Q: What chemical problem does this site on the HIT domain-containing protein from Alphaproteobacteria pose?

A: Its helices and loops mix leucines and prolines with arginines and acidic residues, so a binder has to cover greasy surface while accommodating both kinds of charge. Every structure and binding verdict here comes from computation, not experiment.

Q: The target sequence is: MPYGTQDFSEGEMGVHILVGAVFLTMAQPSQTAETAPLSPEALTCPLDRPYAEINPFARILRGELPSSRVYEDEEVVVIMPLEWEHPGHALVIPKVPVRSLLDMTQTQMGHALDVARRTGVAQQRALGATGFTITQNNGRNQDVCHVHFHVVPNTPSVADKSLSREELDRMAGRLRAVFPEE

The starting 63-residue minibinder is: MPEPPSPETELRAEMAAARLMRRLRDDPDRPAPRELLKVRISPDGSAVELTFDDGSTRTVPVN

The first mutant of this binder is R12V+K38Y. R12, in helix 1, touches target L82 and hydrogen-bonds to the target L163 backbone, near the like-charged target R165. K38, in strand 1, grazes target E34. Is the pair predicted to hurt binding?

A: Yes, badly. No reliable pose emerges, so the new contacts are unknown. Valine cannot form a side-chain hydrogen bond, which may contribute. The starting design remains the baseline.

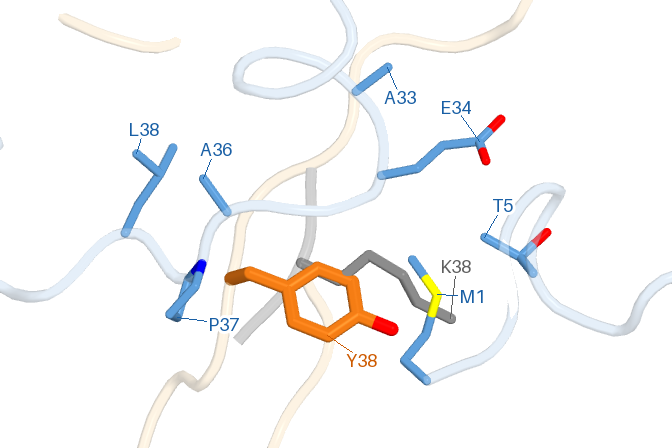
K38Y, overlaid on the earlier pose near target E34 and L38, with the old side chain gray, the new one orange and target residues blue. Here and below, any dashes link polar atoms that lie close in one sampled model; only those that persist from model to model count as bonds in the text.

Q: In E35D+L37R, neither loop residue E35 nor strand residue L37 has a lasting target contact. Would the modelled grip loosen?

A: No, it stays about the same, and the baseline stands. The pose shifts and R37 brushes target P40, while D35 remains free, apparently adding little.

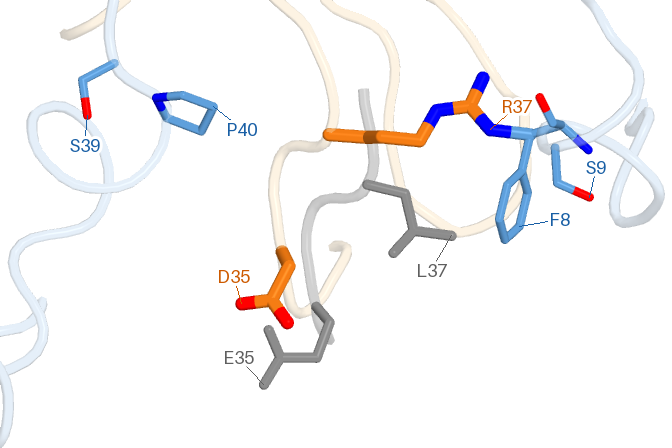
E35D and L37R with target S39 and P40.

Q: R34I+L36P alters a binder loop where R34 has no steady partner and L36 rests on target L43. Should it count as a predicted gain of binding?

A: Yes, and it becomes the baseline. In a shifted pose, P36 meets both target P40 and L43, and binder V39 also reaches target P40. Proline may stiffen the loop against this nonpolar patch, though I34, still without contacts, could contribute indirectly.

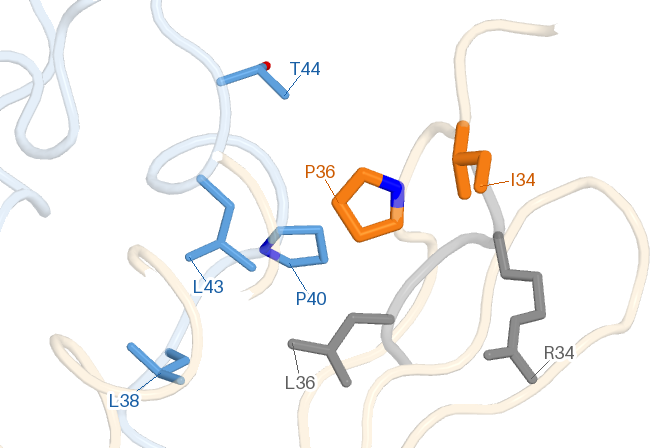
R34I and L36P with target P40, L43 and T44.

Q: R12E+R25F replaces the arginine bonded to target L163 and another in helix 1 that lies against target R140 and bonds to its backbone. Is predicted binding up, down or flat?

A: Far down. F25 touches target T44 and R140, but E12 only skims target L82, and both backbone hydrogen bonds vanish. Their loss plausibly outweighs any benefit of an acid near target R165.

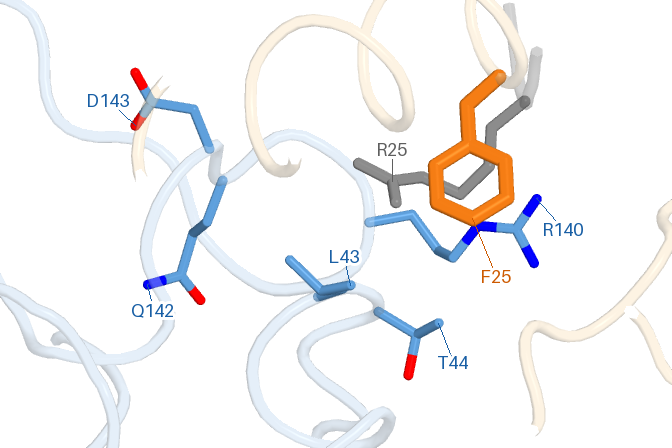
R25F with target T44, R140 and D143.

Q: V39, in strand 1, sits against target L38 and P40. In your opinion, does V39I push predicted affinity up or down?

A: Neither, it seems, so valine stays. Isoleucine additionally reaches target S39 and L43, while binder E14 loses its salt bridge to target R59. The changes may offset each other.

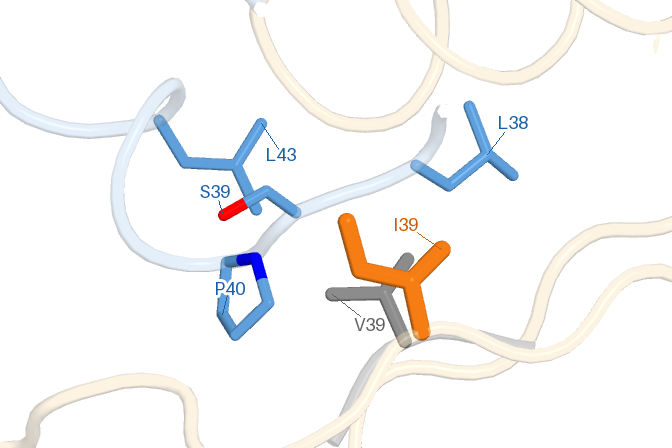
V39I with target L38, S39, P40 and L43.

Q: E8N+E14A removes two acids from helix 1. E8 touches target P66 and pairs with target R165; E14 touches target L38 and P56 and pairs with target R59. What does this do to modelled binding?

A: It weakens it. N8 retains only a hydrogen bond to target R165, and A14 scarcely reaches the surface. Two salt bridges and some packing disappear together, so the cost cannot be divided.

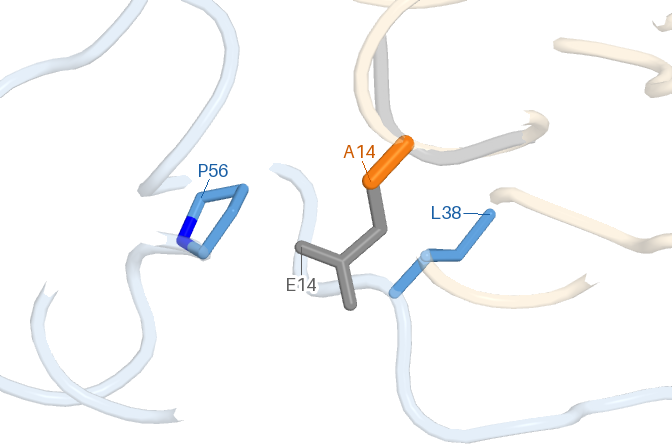
E14A with target L38 and P56, the old binder overlaid on the new pose.

Q: Is E14F alone, replacing that same partner of target R59, predicted to hurt binding?

A: No, it helps, and joins the baseline. F14 lies against target A42, L43 and P56. This single mutation suggests that covering the nonpolar patch is worth more than the salt bridge, especially with binder E10 available to pair with target R59.

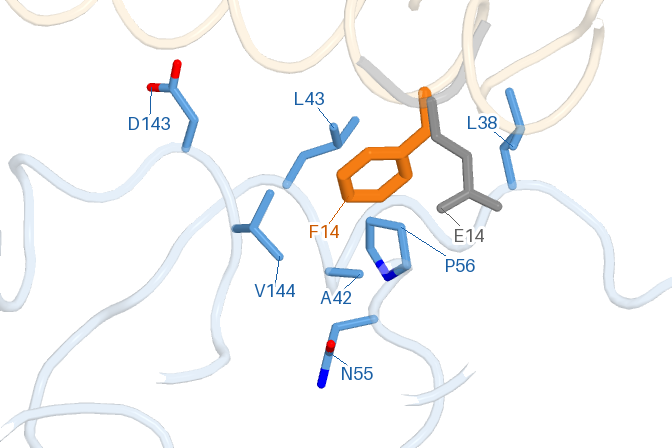
E14F with target A42, L43 and P56.

Q: In M21Q+I41M, helix residue M21 starts against target L43 and strand residue I41 against target L38. Would the computed grip slacken?

A: Yes, it would. Q21 contacts target T44 instead, and M41 contacts target A36. Each leaves a target leucine, probably sacrificing useful hydrophobic contact.

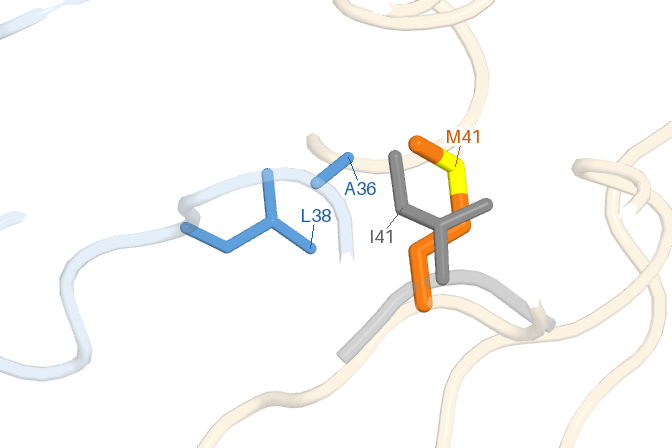
I41M with target A36 and L38.

Q: P7F+E8K+F14Y changes the proline skirting target E64, L65 and P66, the acid paired with target R165, and the ring on target A42, L43 and P56. Is this a gain-of-binding mutant in the predictions?

A: No, it loses heavily and has no trustworthy pose. Lysine might repel target R165, and tyrosine's hydroxyl might suit a greasy patch poorly, but neither explanation is isolated.

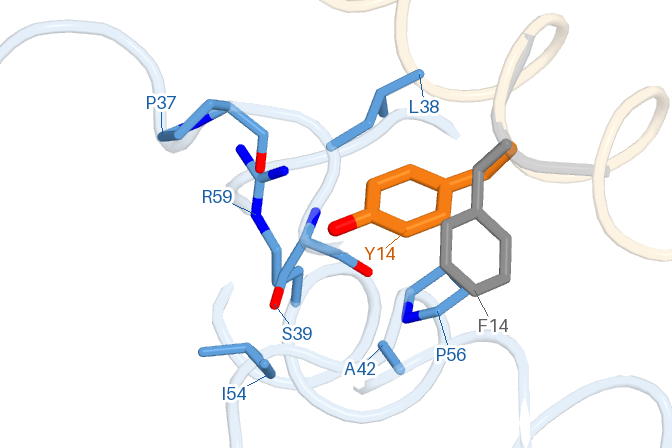
F14Y, overlaid on the earlier pose, with target A42, P56 and R59.

Q: With P36G+L37V, P36 begins on target P40 and L43, and L37 just brushes target P40. Up, down or flat for modelled binding?

A: Down. V37 meets target P40, but G36 hardly does, and in the shifted pose binder V39 and I41 lose target P40 and L38, respectively. Glycine's flexibility and missing side chain are likely causes.

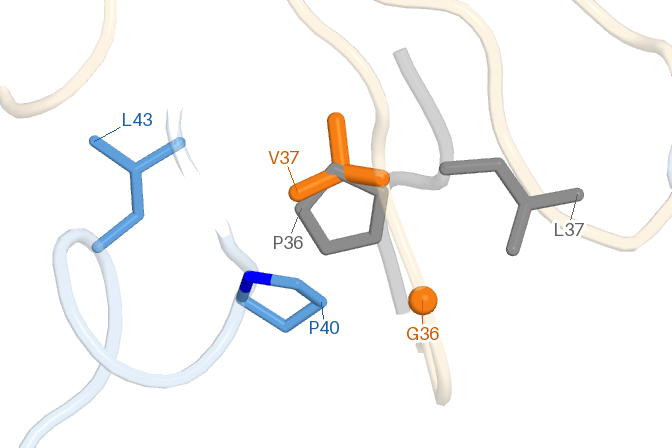
P36G and L37V with target P40 and L43, the old binder overlaid on the new pose.

Q: In helix 1, A18 touches target D143, R19 pairs with target E83, and R25 bonds to the target R140 backbone. Which way do you think A18Q+R19E+R25S moves predicted affinity?

A: Down. Q18 gains a hydrogen bond to the target D143 backbone, but E19 loses steady contact and S25 only grazes target R140. The pose shifts, and binder R22 loses its bridge to target D143. This acidic stretch of the target probably prefers arginines opposite it.

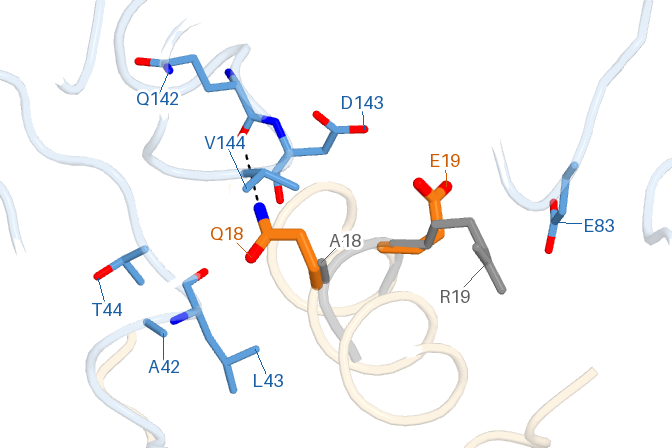
A18Q and R19E with target E83, D143 and V144.

Q: Helix residue M15 contacts target L82 and V144, while A17 and M21 touch target L43. What does M15W+A17S+M21W do to computed binding?

A: It weakens it. W15 touches target L82 and hydrogen-bonds to target E83 but leaves V144. S17 and W21 keep target L43, with W21 adding T44. The pose shifts and binder L11 loses target L65, so two tryptophans may be too bulky.

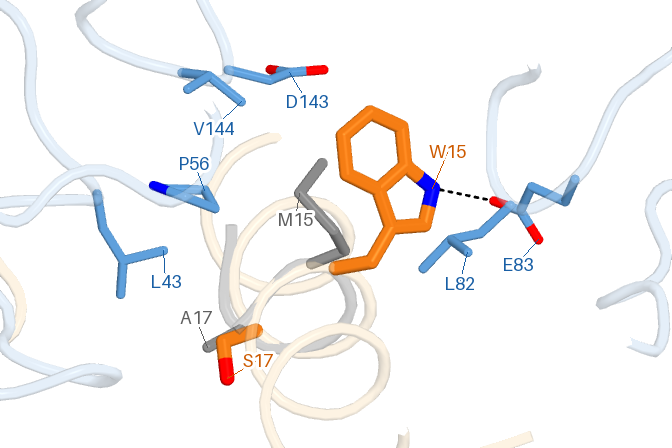
M15W and A17S with target L43, L82, E83 and V144.

Q: L11, in helix 1, nestles among target I60, L65, P66 and L82, while F14 and A17 share target L43. Does L11F+F14L+A17S hurt predicted binding?

A: Yes. F11 keeps those partners and adds target P56, and S17 still touches target L43. L14, however, meets target L38 and P56 and abandons A42 and L43. Losing the ring's coverage is a plausible cause, though the other mutations may share it.

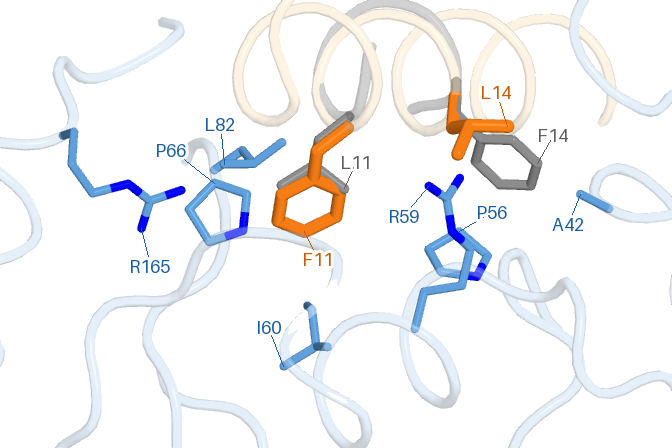
L11F and F14L with target A42, P56, I60, P66 and L82.

Q: L11N+R12Y+L37A replaces that nestled leucine, the arginine bonded to target L163, and the leucine brushing target P40. Would the predicted grip loosen?

A: Yes, greatly. In a shifted pose, N11 retains only target L65 and L82, and A37 still grazes target P40. Y12 keeps a hydrogen bond to the target L163 backbone, so that bond alone does not secure the interface. A polar asparagine among hydrophobic residues is a likely liability.

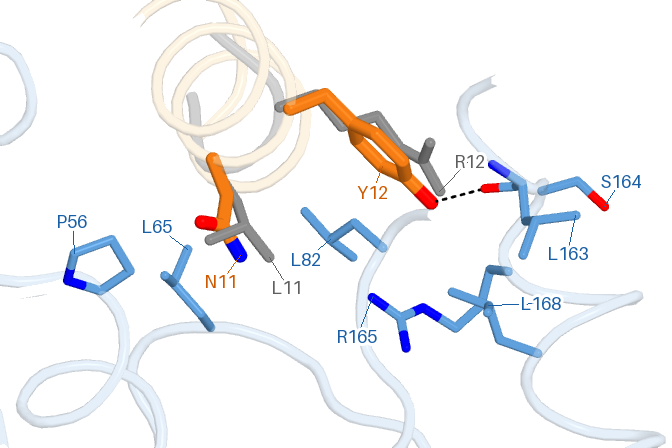
L11N and R12Y with target L65, L82, L163 and R165.

Q: In R12H+D26Y+I41H, R12 starts bonded to target L163, helix residue D26 paired with target R140, and I41 against target L38. Should we expect a gain of binding?

A: No, the prediction is a large loss. H12 touches only target L82, Y26 has no stable partner, and H41 barely reaches target L38. The pose moves, and binder L11 loses target L65 and P66. Weakening several separate attachment points probably adds up.

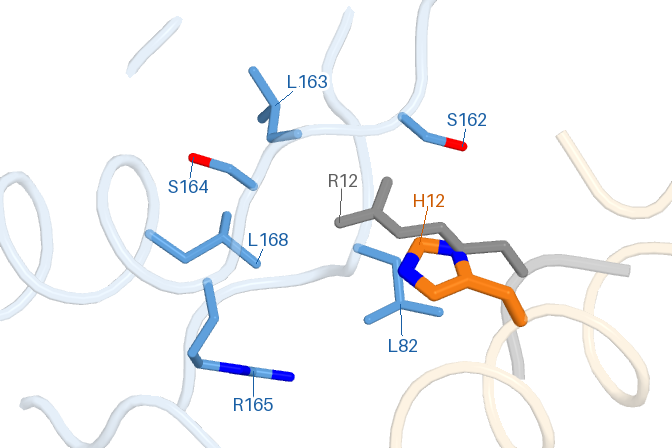
R12H with target L82, L163 and R165.

Q: L11V+F14W+V39I alters the leucine beside target I60, the ring on target A42, L43 and P56, and the valine on target L38, P40 and L43. Is computed binding up, down or flat?

A: Sharply down. W14 adds target L38 and V144, but the pose shifts, V11 misses target I60, and binder M15 loses target V144. I39 keeps the same partners and was neutral alone earlier, so suspicion falls on a short valine at 11 and an oversized ring at 14.

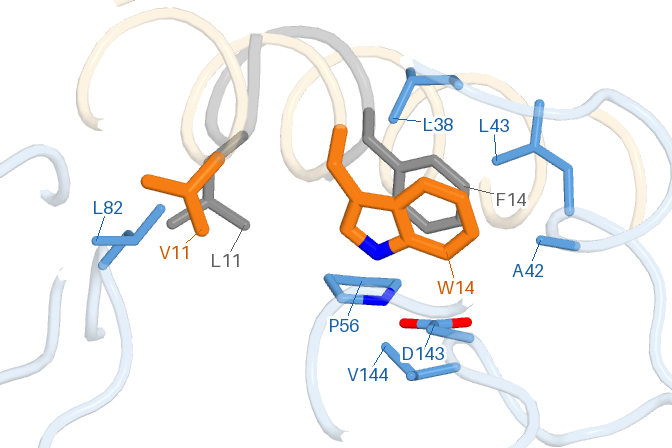
L11V and F14W with target L43, P56, L82 and V144.

Q: Helix residue E10 pairs with target R59, M15 touches target L82 and V144, and A17 touches target L43. What is your view of predicted affinity after E10K+M15L+A17V?

A: It falls a long way. V17 keeps target L43, but in the shifted pose K10 has no steady contact and L15 retains only target L82. Charge reversal near target R59 and reduced hydrophobic reach could both matter.

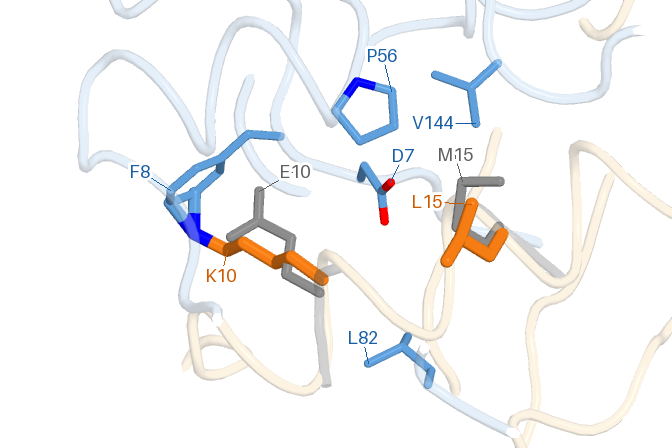
E10K and M15L with target P56, L82 and V144, the old binder overlaid on the new pose.

Q: M15F+R30A+P33R changes the methionine on target L82 and V144, plus two loop residues without steady contacts. What does it do to modelled binding?

A: It strengthens it, giving a new baseline. F15 keeps both partners and adds target P56 and F57. The pose shifts, with binder P7 gaining target L65 as L11 loses it. Phenylalanine seems to fit better than leucine or tryptophan, although A30 and R33, still without contacts, could help indirectly.

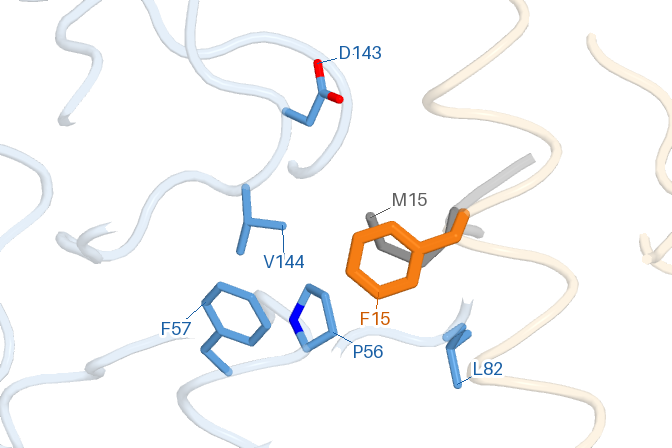
M15F with target P56, F57, L82 and V144.

Q: Which design comes out best overall?

A: That last mutant, which carries E14F+M15F+R30A+P33R+R34I+L36P. It has a confident modelled interface and is predicted to bind far better than the start. Its sequence is: MPEPPSPETELRAFFAAARLMRRLRDDPDAPARIEPLKVRISPDGSAVELTFDDGSTRTVPVN

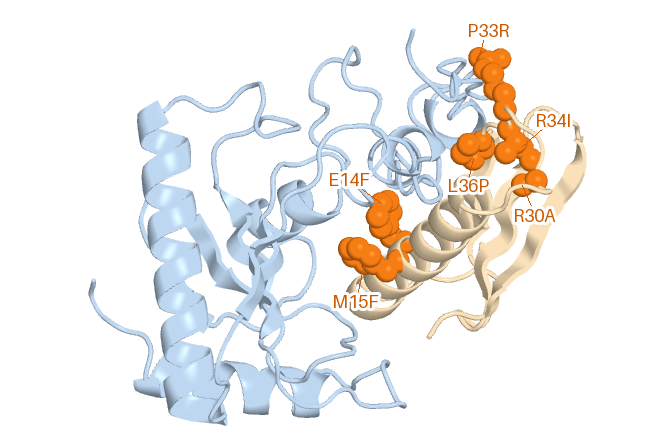
The final complex, with the target pale blue, the binder pale orange and side chains that differ from the start as orange spheres.

Q: What does this target want from a binder?

A: The predictions favor a hydrophobic face on helix 1: L11 against target I60, P66 and L82, F14 against target A42, L43 and P56, and F15 against target P56, F57, L82 and V144. Binder P36, V39 and I41 extend that coverage over target L38, P40 and L43, with isoleucine also tolerated at 39.

Around this core, they favor binder acids E8 and E10 opposite target R165 and R59, and binder arginines R19, R22 and R25 toward target E83, D143 and the R140 backbone. Binder R12, bonded to the target L163 backbone, looks worth keeping despite the nearby positive charge: every mutant replacing it fares far worse, though always with other mutations present.

The predictions argue against charge reversals at 8, 10 and 19, small or polar residues at 11, tryptophan at 14 or 15, and glycine at 36. Those warnings come from combined mutations, so they are less certain than the preference for phenylalanine over glutamate at 14.